Designing a minibinder for the PKD domain of collagenase ColA

The target is the PKD domain of ColA, a collagenase from Clostridium perfringens.

Target sequence: EPKAVIKSDSSVIVEEEINFDGTESKDEDGEIKAYEWDFGDGEKSNEAKATHKYNKTGEYEVKLTVTDNNGGINTESKKIKVVEDKPVE

Starting minibinder, 89 residues: QLFFDEKLKSPEDVKKALDIMEDLLESVKKHTDNPEKARRRLRPIRYYYERIKNIPVDKELRDRIDRVYEDMMYWVEKVEEELEKLEQQ

This is the structural model for those sequences.
């Protein structure tokens, strides 16, 4: 069975581009054929490395689903905290 | 969700703020090749520090606060050095 691995920052600033890297996902006896990102805000990507930008502060559950060449599927999730970049006086 | 317009009062609030501060510091370390992005991430770390530094907490949380502050100050200096190099180009 494949093993999804999410590589990204865990807290980020609203409106900043964020890199999500799924290329460390592995299958012991095969290869990963497909990636599917769900960024938790209604947006998705099929790239092994994806960029994304959140327009609102909050907590989002990001999911990476990988599919291997044998049809095996695995999903991992990670919470991303999105904060403001300017100080409050 | 952490509300940054409200005063942080409790050790639980401190713990939530520290989680974000530590995550942002890890992001700063990863973006040394983009010092403008790193500097932007340092601002909310200082914002949170100023709000939590005087809240009474146990030794474990106090040690975390002190460590985050020391790390923040180190990276402020490093990021400013990188920005100065870019200005000379």
């Amino acid at each position: 069975e494949p093993k999804a691995v999410i590589k990204s920052d865990s807290s980020v600033i609203v409106e900043e581009e964020i890199n999500f890297d799924g290329t460390e996902s592995k299958d012991e006896d095969g290869e990963i054929k497909a990636y599917e990102w769900d960024f938790g805000d209604g947006e998705k990507s099929n790239e092994a490395k994806a960029t994304h930008k959140y327009n609102k502060t909050g907590e989002y559950e990001v999911k990476l689903t990988v599919t291997d060449n044998n049809g095996g599927i695995n999903t991992e999730s990670k919470k991303i905290k999105v904060v403001e970049d300017k100080p409050v006086e | 969700q952490l509300f940054f317009d409200e005063k942080l009062k409790s050790p639980e609030d401190v713990k939530k703020a520290l989680d974000i501060m530590e995550d942002l510091l890890e992001s700063v370390k990863k973006h040394t090749d983009n010092p403008e992005k790193a500097r932007r991430r340092l601002r909310p770390i200082r914002y949170y520090y100023e709000r939590i530094k005087n809240i009474p907490v146990d030794k474990e949380l106090r040690d975390r606060i002190d460590r985050v502050y020391e790390d923040m100050m180190y990276w402020v200096e490093k990021v400013e050095e990188e920005l100065e190099k870019l200005e000379q180009q």

The site on the target includes strand residues Ser11 to Ile13, Gly58, Glu59 and Lys81 to Val83, with loops carrying Asp9, Glu16, Glu17 and Glu84 to Val88. The binder meets it with two helices and its N-terminal loop. All structures and outcomes here come from computation, not from experiment.

What happens with p.Asp19Glu, which lengthens a first-helix side chain that grazes target Lys81? The candidate ranks about level with the baseline, the best design so far, and is set aside. Glu19 forms a salt bridge with Lys81, but competition from water may leave that pair worth little.

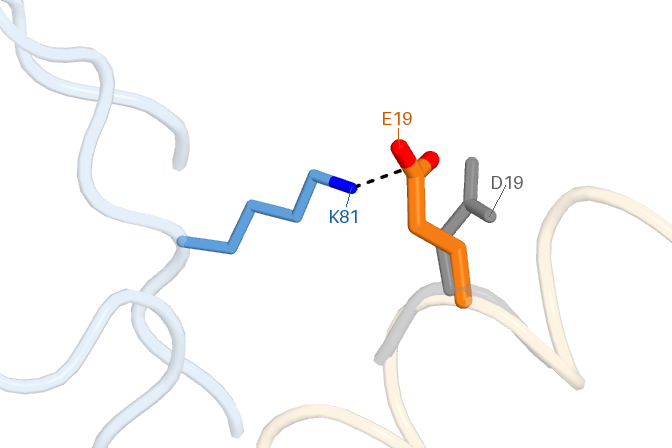
The p.Asp19Glu edit beside target Lys81, with the old side chain gray, the new one orange and the target blue. These views use one predicted model apiece and draw its polar contacts as dashes; the description keeps to bonds found in a majority of the models.

How does p.Phe3Pro/p.Glu6Asp/p.Lys37Arg fare, when neither loop residue has a steady partner and Lys37, in the second helix, hydrogen-bonds to the backbone of target Glu17? Predicted binding hardly changes, so the baseline stays. The loop positions remain free, and Arg37 only brushes Glu17.

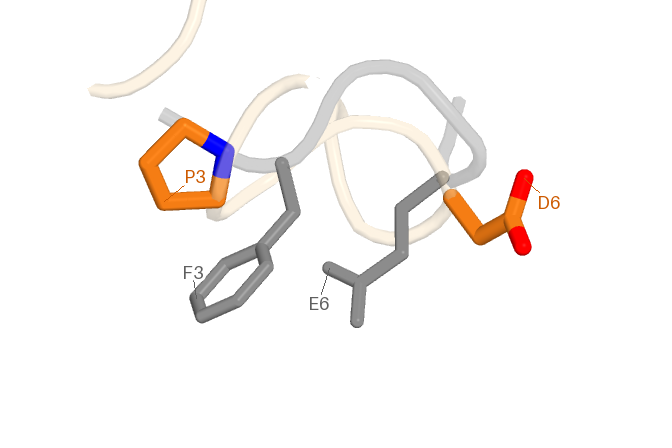
The p.Phe3Pro/p.Glu6Asp edits, with no target residue close enough to draw.

Does p.Arg51Lys matter, where the second helix just reaches target Glu89? The ranking is much the same. Lys51 finds no lasting partner, and binder Arg40 and Arg41 lose some packing, apparently at little cost.

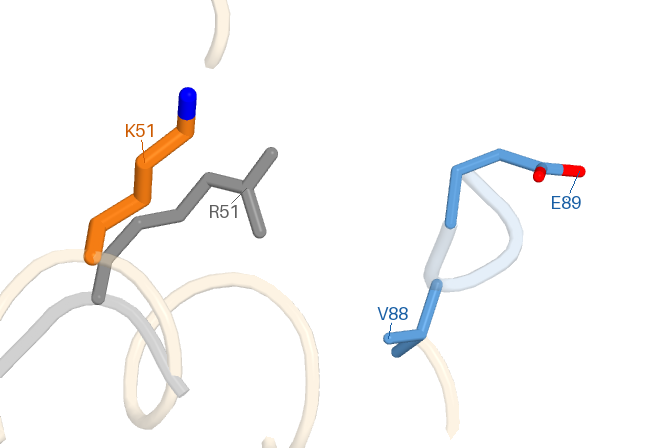
The p.Arg51Lys edit with target Val88 and Glu89.

What about p.Gln1Arg, at a chain end that skims target Thr57? Again the candidate ties. Arg1 holds no contact, though binder Leu2 now rests on target Thr57 and binder Arg43 on target Lys86.

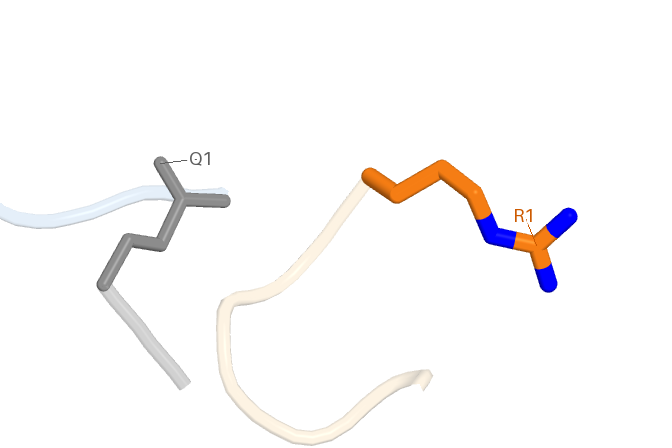
The p.Gln1Arg edit, with the old binder overlaid on the new pose.

Leu24, in the first helix, sits against target Ser11, so what does p.Leu24Tyr do? Predicted binding is weaker. The candidate cannot be placed reliably on the target; perhaps tyrosine is too bulky where helix meets strand.

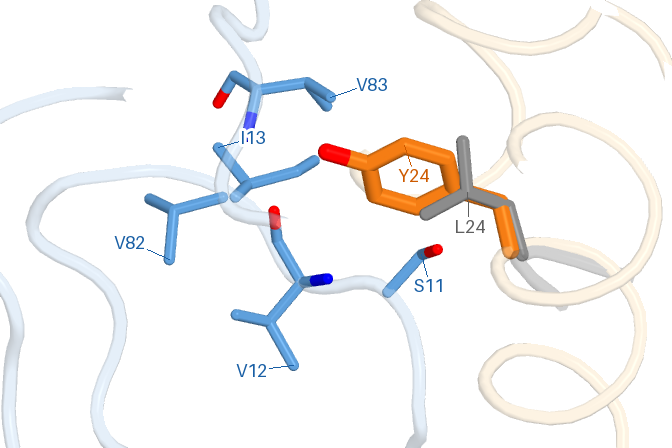
The p.Leu24Tyr edit overlaid on the earlier pose, near target Ser11, Ile13 and Val83.

And p.Leu24Tyr/p.Lys30Arg/p.His31Tyr, which also replaces Lys30, lightly touching target Ser8 and Asp9, and His31, grazing Asp9? This candidate ranks lower. Its placement is also uncertain, plausibly because of the same tyrosine.

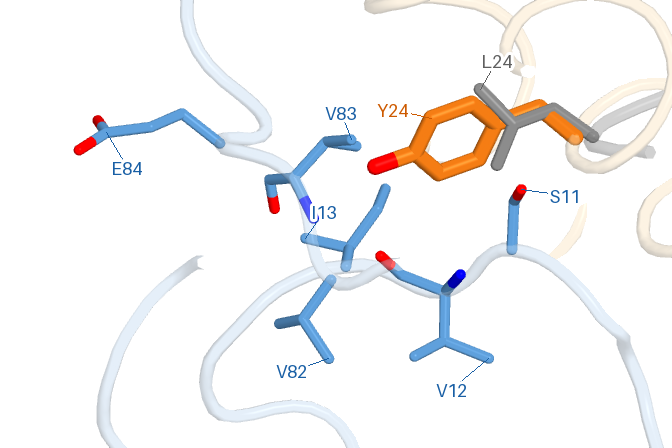
The p.Leu24Tyr edit on the earlier pose, with target Ser11 to Ile13 and Val82 to Glu84.

What follows from p.Glu6Asp/p.Ile20Val/p.Lys37Arg, given that Glu6 is free, first-helix Ile20 rests on target Val83, and Lys37 bonds to target Glu17? The candidate ranks higher and becomes the baseline, carrying all three edits forward. Val20 lies against both Lys81 and Val83 of the target, Arg37 skims target Glu16 and Glu17, and Asp6 stays free. The smaller valine may seat the helix better, although this candidate does not isolate it.

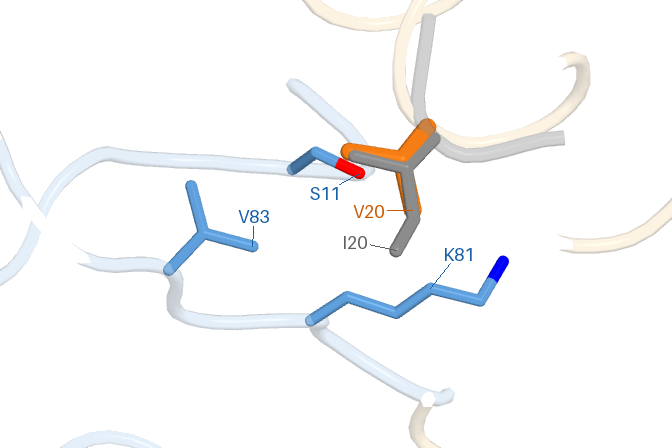
The p.Ile20Val edit with target Ser11, Lys81 and Val83.

With Gln1 now unpartnered, and Ser27 and His31 just reaching target Asp9, where does p.Gln1Asn/p.Ser27Phe/p.His31Trp land? It ranks lower. Asn1 and Trp31 have no stable contact and Phe27 merely grazes Asp9, while binder Arg37 gains a backbone hydrogen bond to target Glu17. Large aromatic rings may be poor neighbors for this acidic loop.

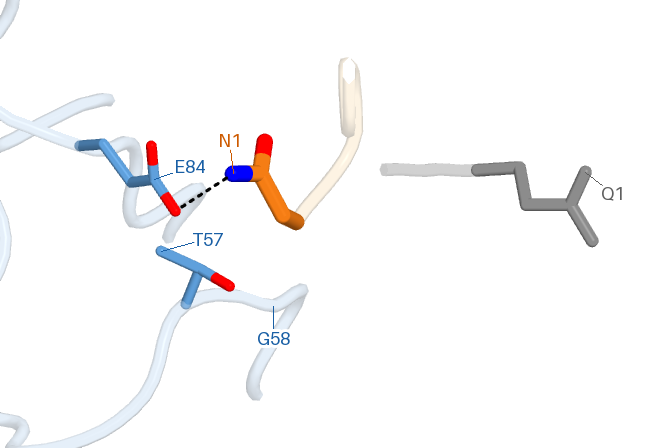
The p.Gln1Asn edit near target Thr57, Gly58 and Glu84, with the old binder overlaid on the new pose.

Gln1 is free, Val20 meets target Lys81 and Val83, and first-helix Asp23 lies against target Ser10 and Ser11, hydrogen-bonding to the latter. What comes of p.Gln1Arg/p.Val20Asn/p.Asp23Tyr? Predicted binding is far weaker, and no dependable arrangement emerges. Since p.Gln1Arg alone makes little difference earlier, the likely causes are a polar group in a nonpolar contact, a bulky ring replacing the aspartate, or both.

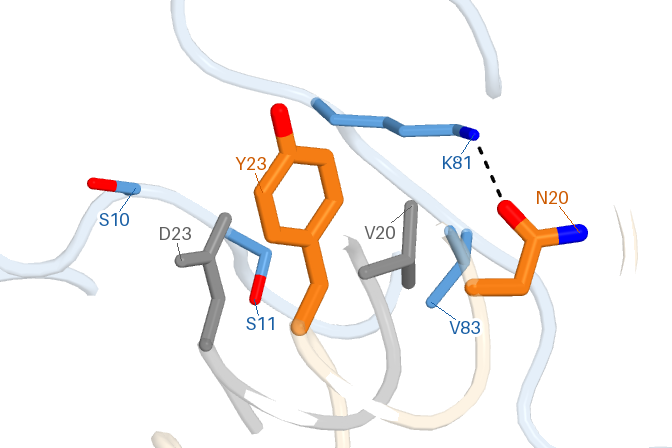
The p.Val20Asn/p.Asp23Tyr edits with target Ser10, Ser11, Lys81 and Val83.

What if p.Ser27Ala removes the hydroxyl from the first-helix serine that brushes target Asp9? The candidate is predicted to bind more tightly and takes over as baseline. Ala27 still brushes Asp9, and binder Arg37 gains the hydrogen bond to target Glu17's backbone. Alanine favors helices, so it may steady this one without adding bulk.

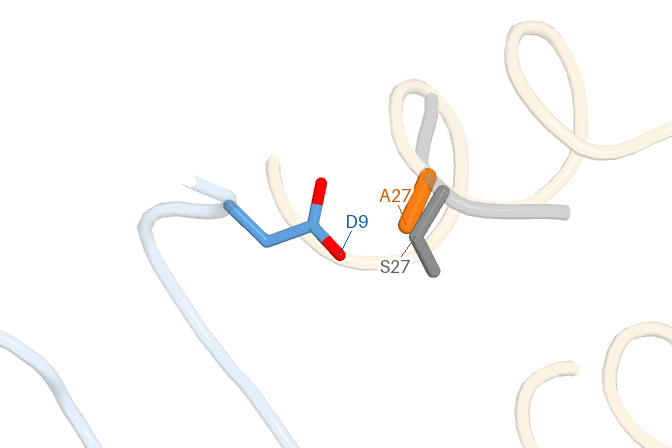
The p.Ser27Ala edit beside target Asp9.

Second-helix Arg43 forms a salt bridge with target Asp85, so how does p.Arg43Trp compare? It ranks lower. Trp43 leans on target Pro87 instead, and neighboring contacts shuffle, with binder Arg41 losing its bridge to target Asp9. The new packing apparently cannot replace charge pairing on this acidic surface.

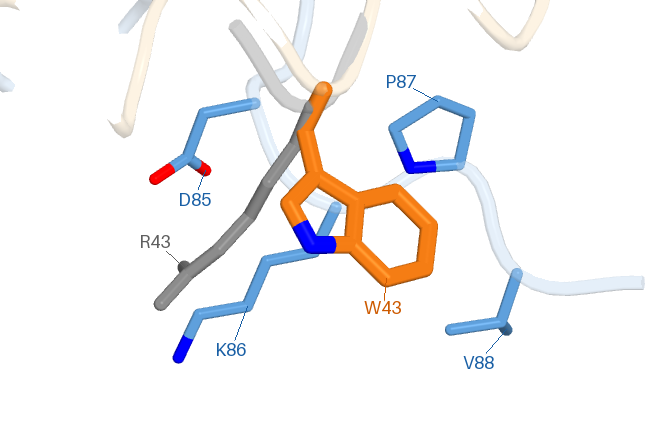
The p.Arg43Trp edit with target Asp85, Lys86, Pro87 and Val88.

What of p.Asp6Ser/p.Lys30Leu/p.Arg43Tyr, which changes that same arginine, along with Asp6, skimming target Lys86, and Lys30, skimming target Ser8 and Asp9? The candidate is predicted to bind more weakly. Ser6 and Leu30 have no steady partners, and Tyr43 rests on target Asp85 and Lys86 without a salt bridge. Binder Asp23 and Arg41 also lose bridges, and Val20 loses its packing with target Val83. The missing charge at position 43 is again a suspect, though the other edits may contribute.

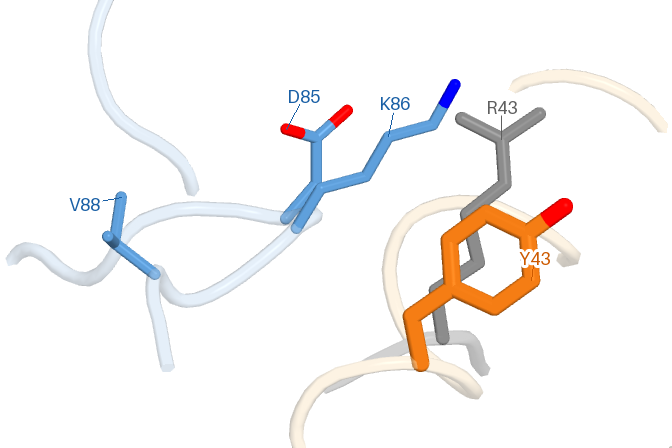
The p.Arg43Tyr edit with target Asp85, Lys86 and Val88.

Where does p.Lys16Arg rank, given that this first-helix lysine has no lasting target contact? It ranks higher, and the edit is kept. Arg16 has no lasting contact either, and binder Arg40 and Arg41 lose salt bridges, so the contacts do not explain the gain.

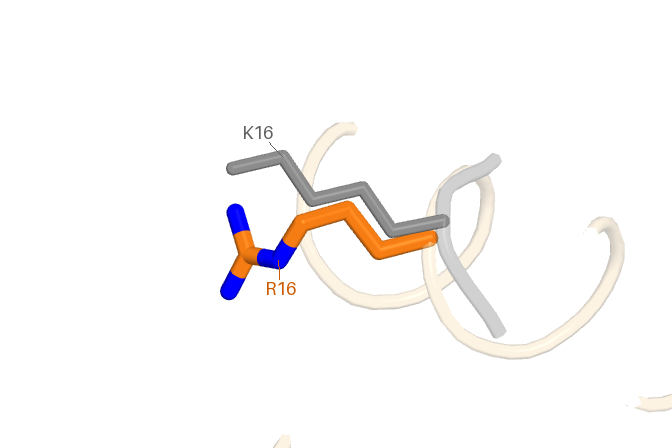
The p.Lys16Arg edit, with no target residue within drawing range.

What does p.Phe3Pro do alone, now that this loop phenylalanine grazes target Val83? Predicted binding is about the same, and Phe3 stays. Proline gives up a contact that was probably too light to matter.

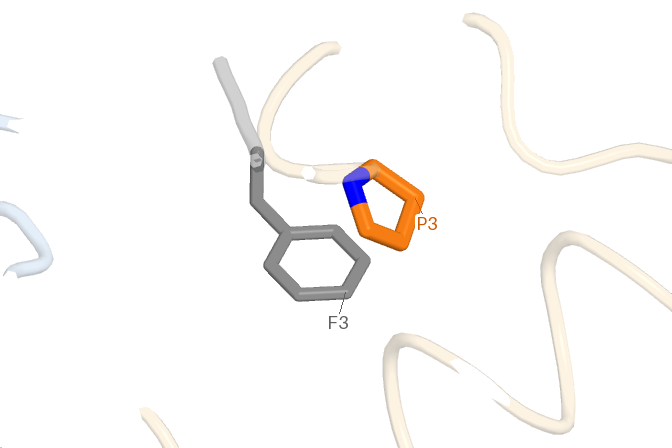
The p.Phe3Pro edit, with the old binder superimposed on the new pose.

How about p.Val20Ile, which restores the starting residue where valine meets target Lys81 and Val83? The candidate ranks far lower. Ile20 touches the same two residues, and binder Arg41 even regains a bridge to target Glu16, so the partners alone give no explanation. The single edit does show that valine matters here, presumably because one extra carbon spoils a close fit.

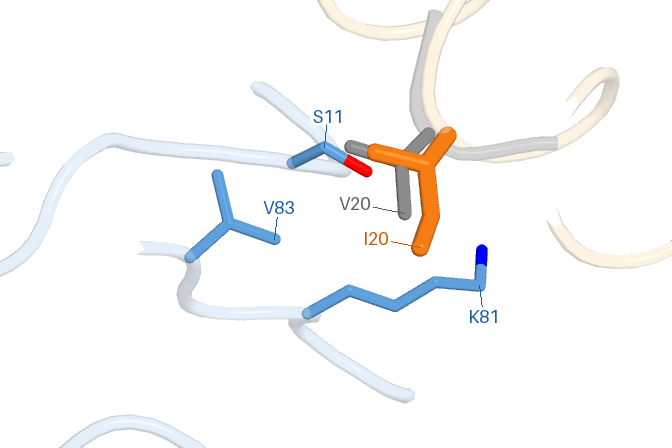
The p.Val20Ile edit with target Ser11, Lys81 and Val83.

What happens when p.Tyr48Trp enlarges a second-helix ring that just reaches target Lys86? The ranking scarcely moves, and the baseline stands. Trp48 has no steady partner and binder Arg46 comes off target Val88, suggesting that this edge is tolerant.

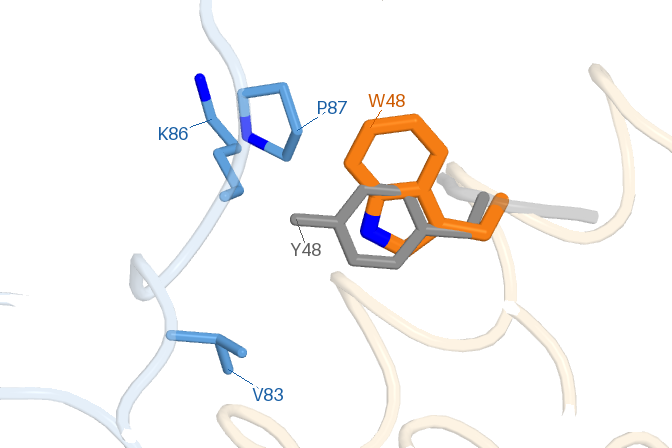
The p.Tyr48Trp edit with target Val83, Lys86 and Pro87.

Loop residue Phe4 now brushes target Lys86, Asp19 brushes target Lys81, and first-helix Leu25 has no stable target contact. How does p.Phe4Leu/p.Asp19Glu/p.Leu25Val fare? Predicted binding is stronger, and all three edits join the baseline. Leu4 lightly touches target Val83, Glu19 skims target Ser11 and Lys81, and Val25 remains unpartnered. Binder Arg46 leaves target Val88, while binder Phe3 settles onto target Gly58, Glu59 and Lys81. That new seat for the ring may explain the gain, but no single edit can be credited.

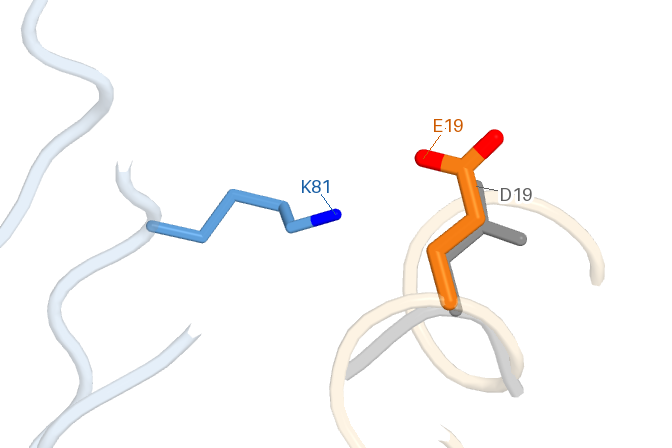
The p.Asp19Glu edit beside target Lys81.

This last candidate is the best overall and ranks far higher than the start. It carries p.Phe4Leu/p.Glu6Asp/p.Lys16Arg/p.Asp19Glu/p.Ile20Val/p.Leu25Val/p.Ser27Ala/p.Lys37Arg.

Final sequence: QLFLDDKLKSPEDVKRALEVMEDLVEAVKKHTDNPERARRRLRPIRYYYERIKNIPVDKELRDRIDRVYEDMMYWVEKVEEELEKLEQQ

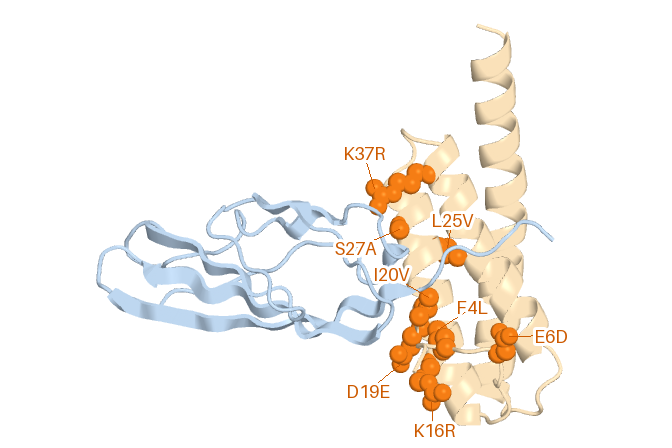
The whole final complex, with the target pale blue, the binder pale orange and side chains that differ from the start as orange spheres.

So what does this target want from a binder? The predictions favor compact side chains along the first helix: valine at 20 against target Lys81 and Val83, leucine at 24 over target Ser11, and alanine at 27. They also favor arginine at 16, for unclear reasons. In the final model, binder Asp23 bonds to target Ser11 and Lys81, binder His31 bonds to target Asp9, and the ring of binder Phe3 covers target Gly58, Glu59, Lys81 and Val83.

Along the second helix, the predictions favor positive charge facing the acidic loops, most clearly Arg43 opposite target Asp85. Binder Arg37 and Arg40 pair with target Glu16, while binder Pro44 rests on target Ile13 and Val83 and joins Tyr47 and Tyr48 against target Lys86. The choices to avoid are isoleucine at 20, tyrosine at 24 and an aromatic ring at 43. On the less certain evidence of combined edits, the predictions also disfavor asparagine at 20 and large rings at 23, 27 and 31.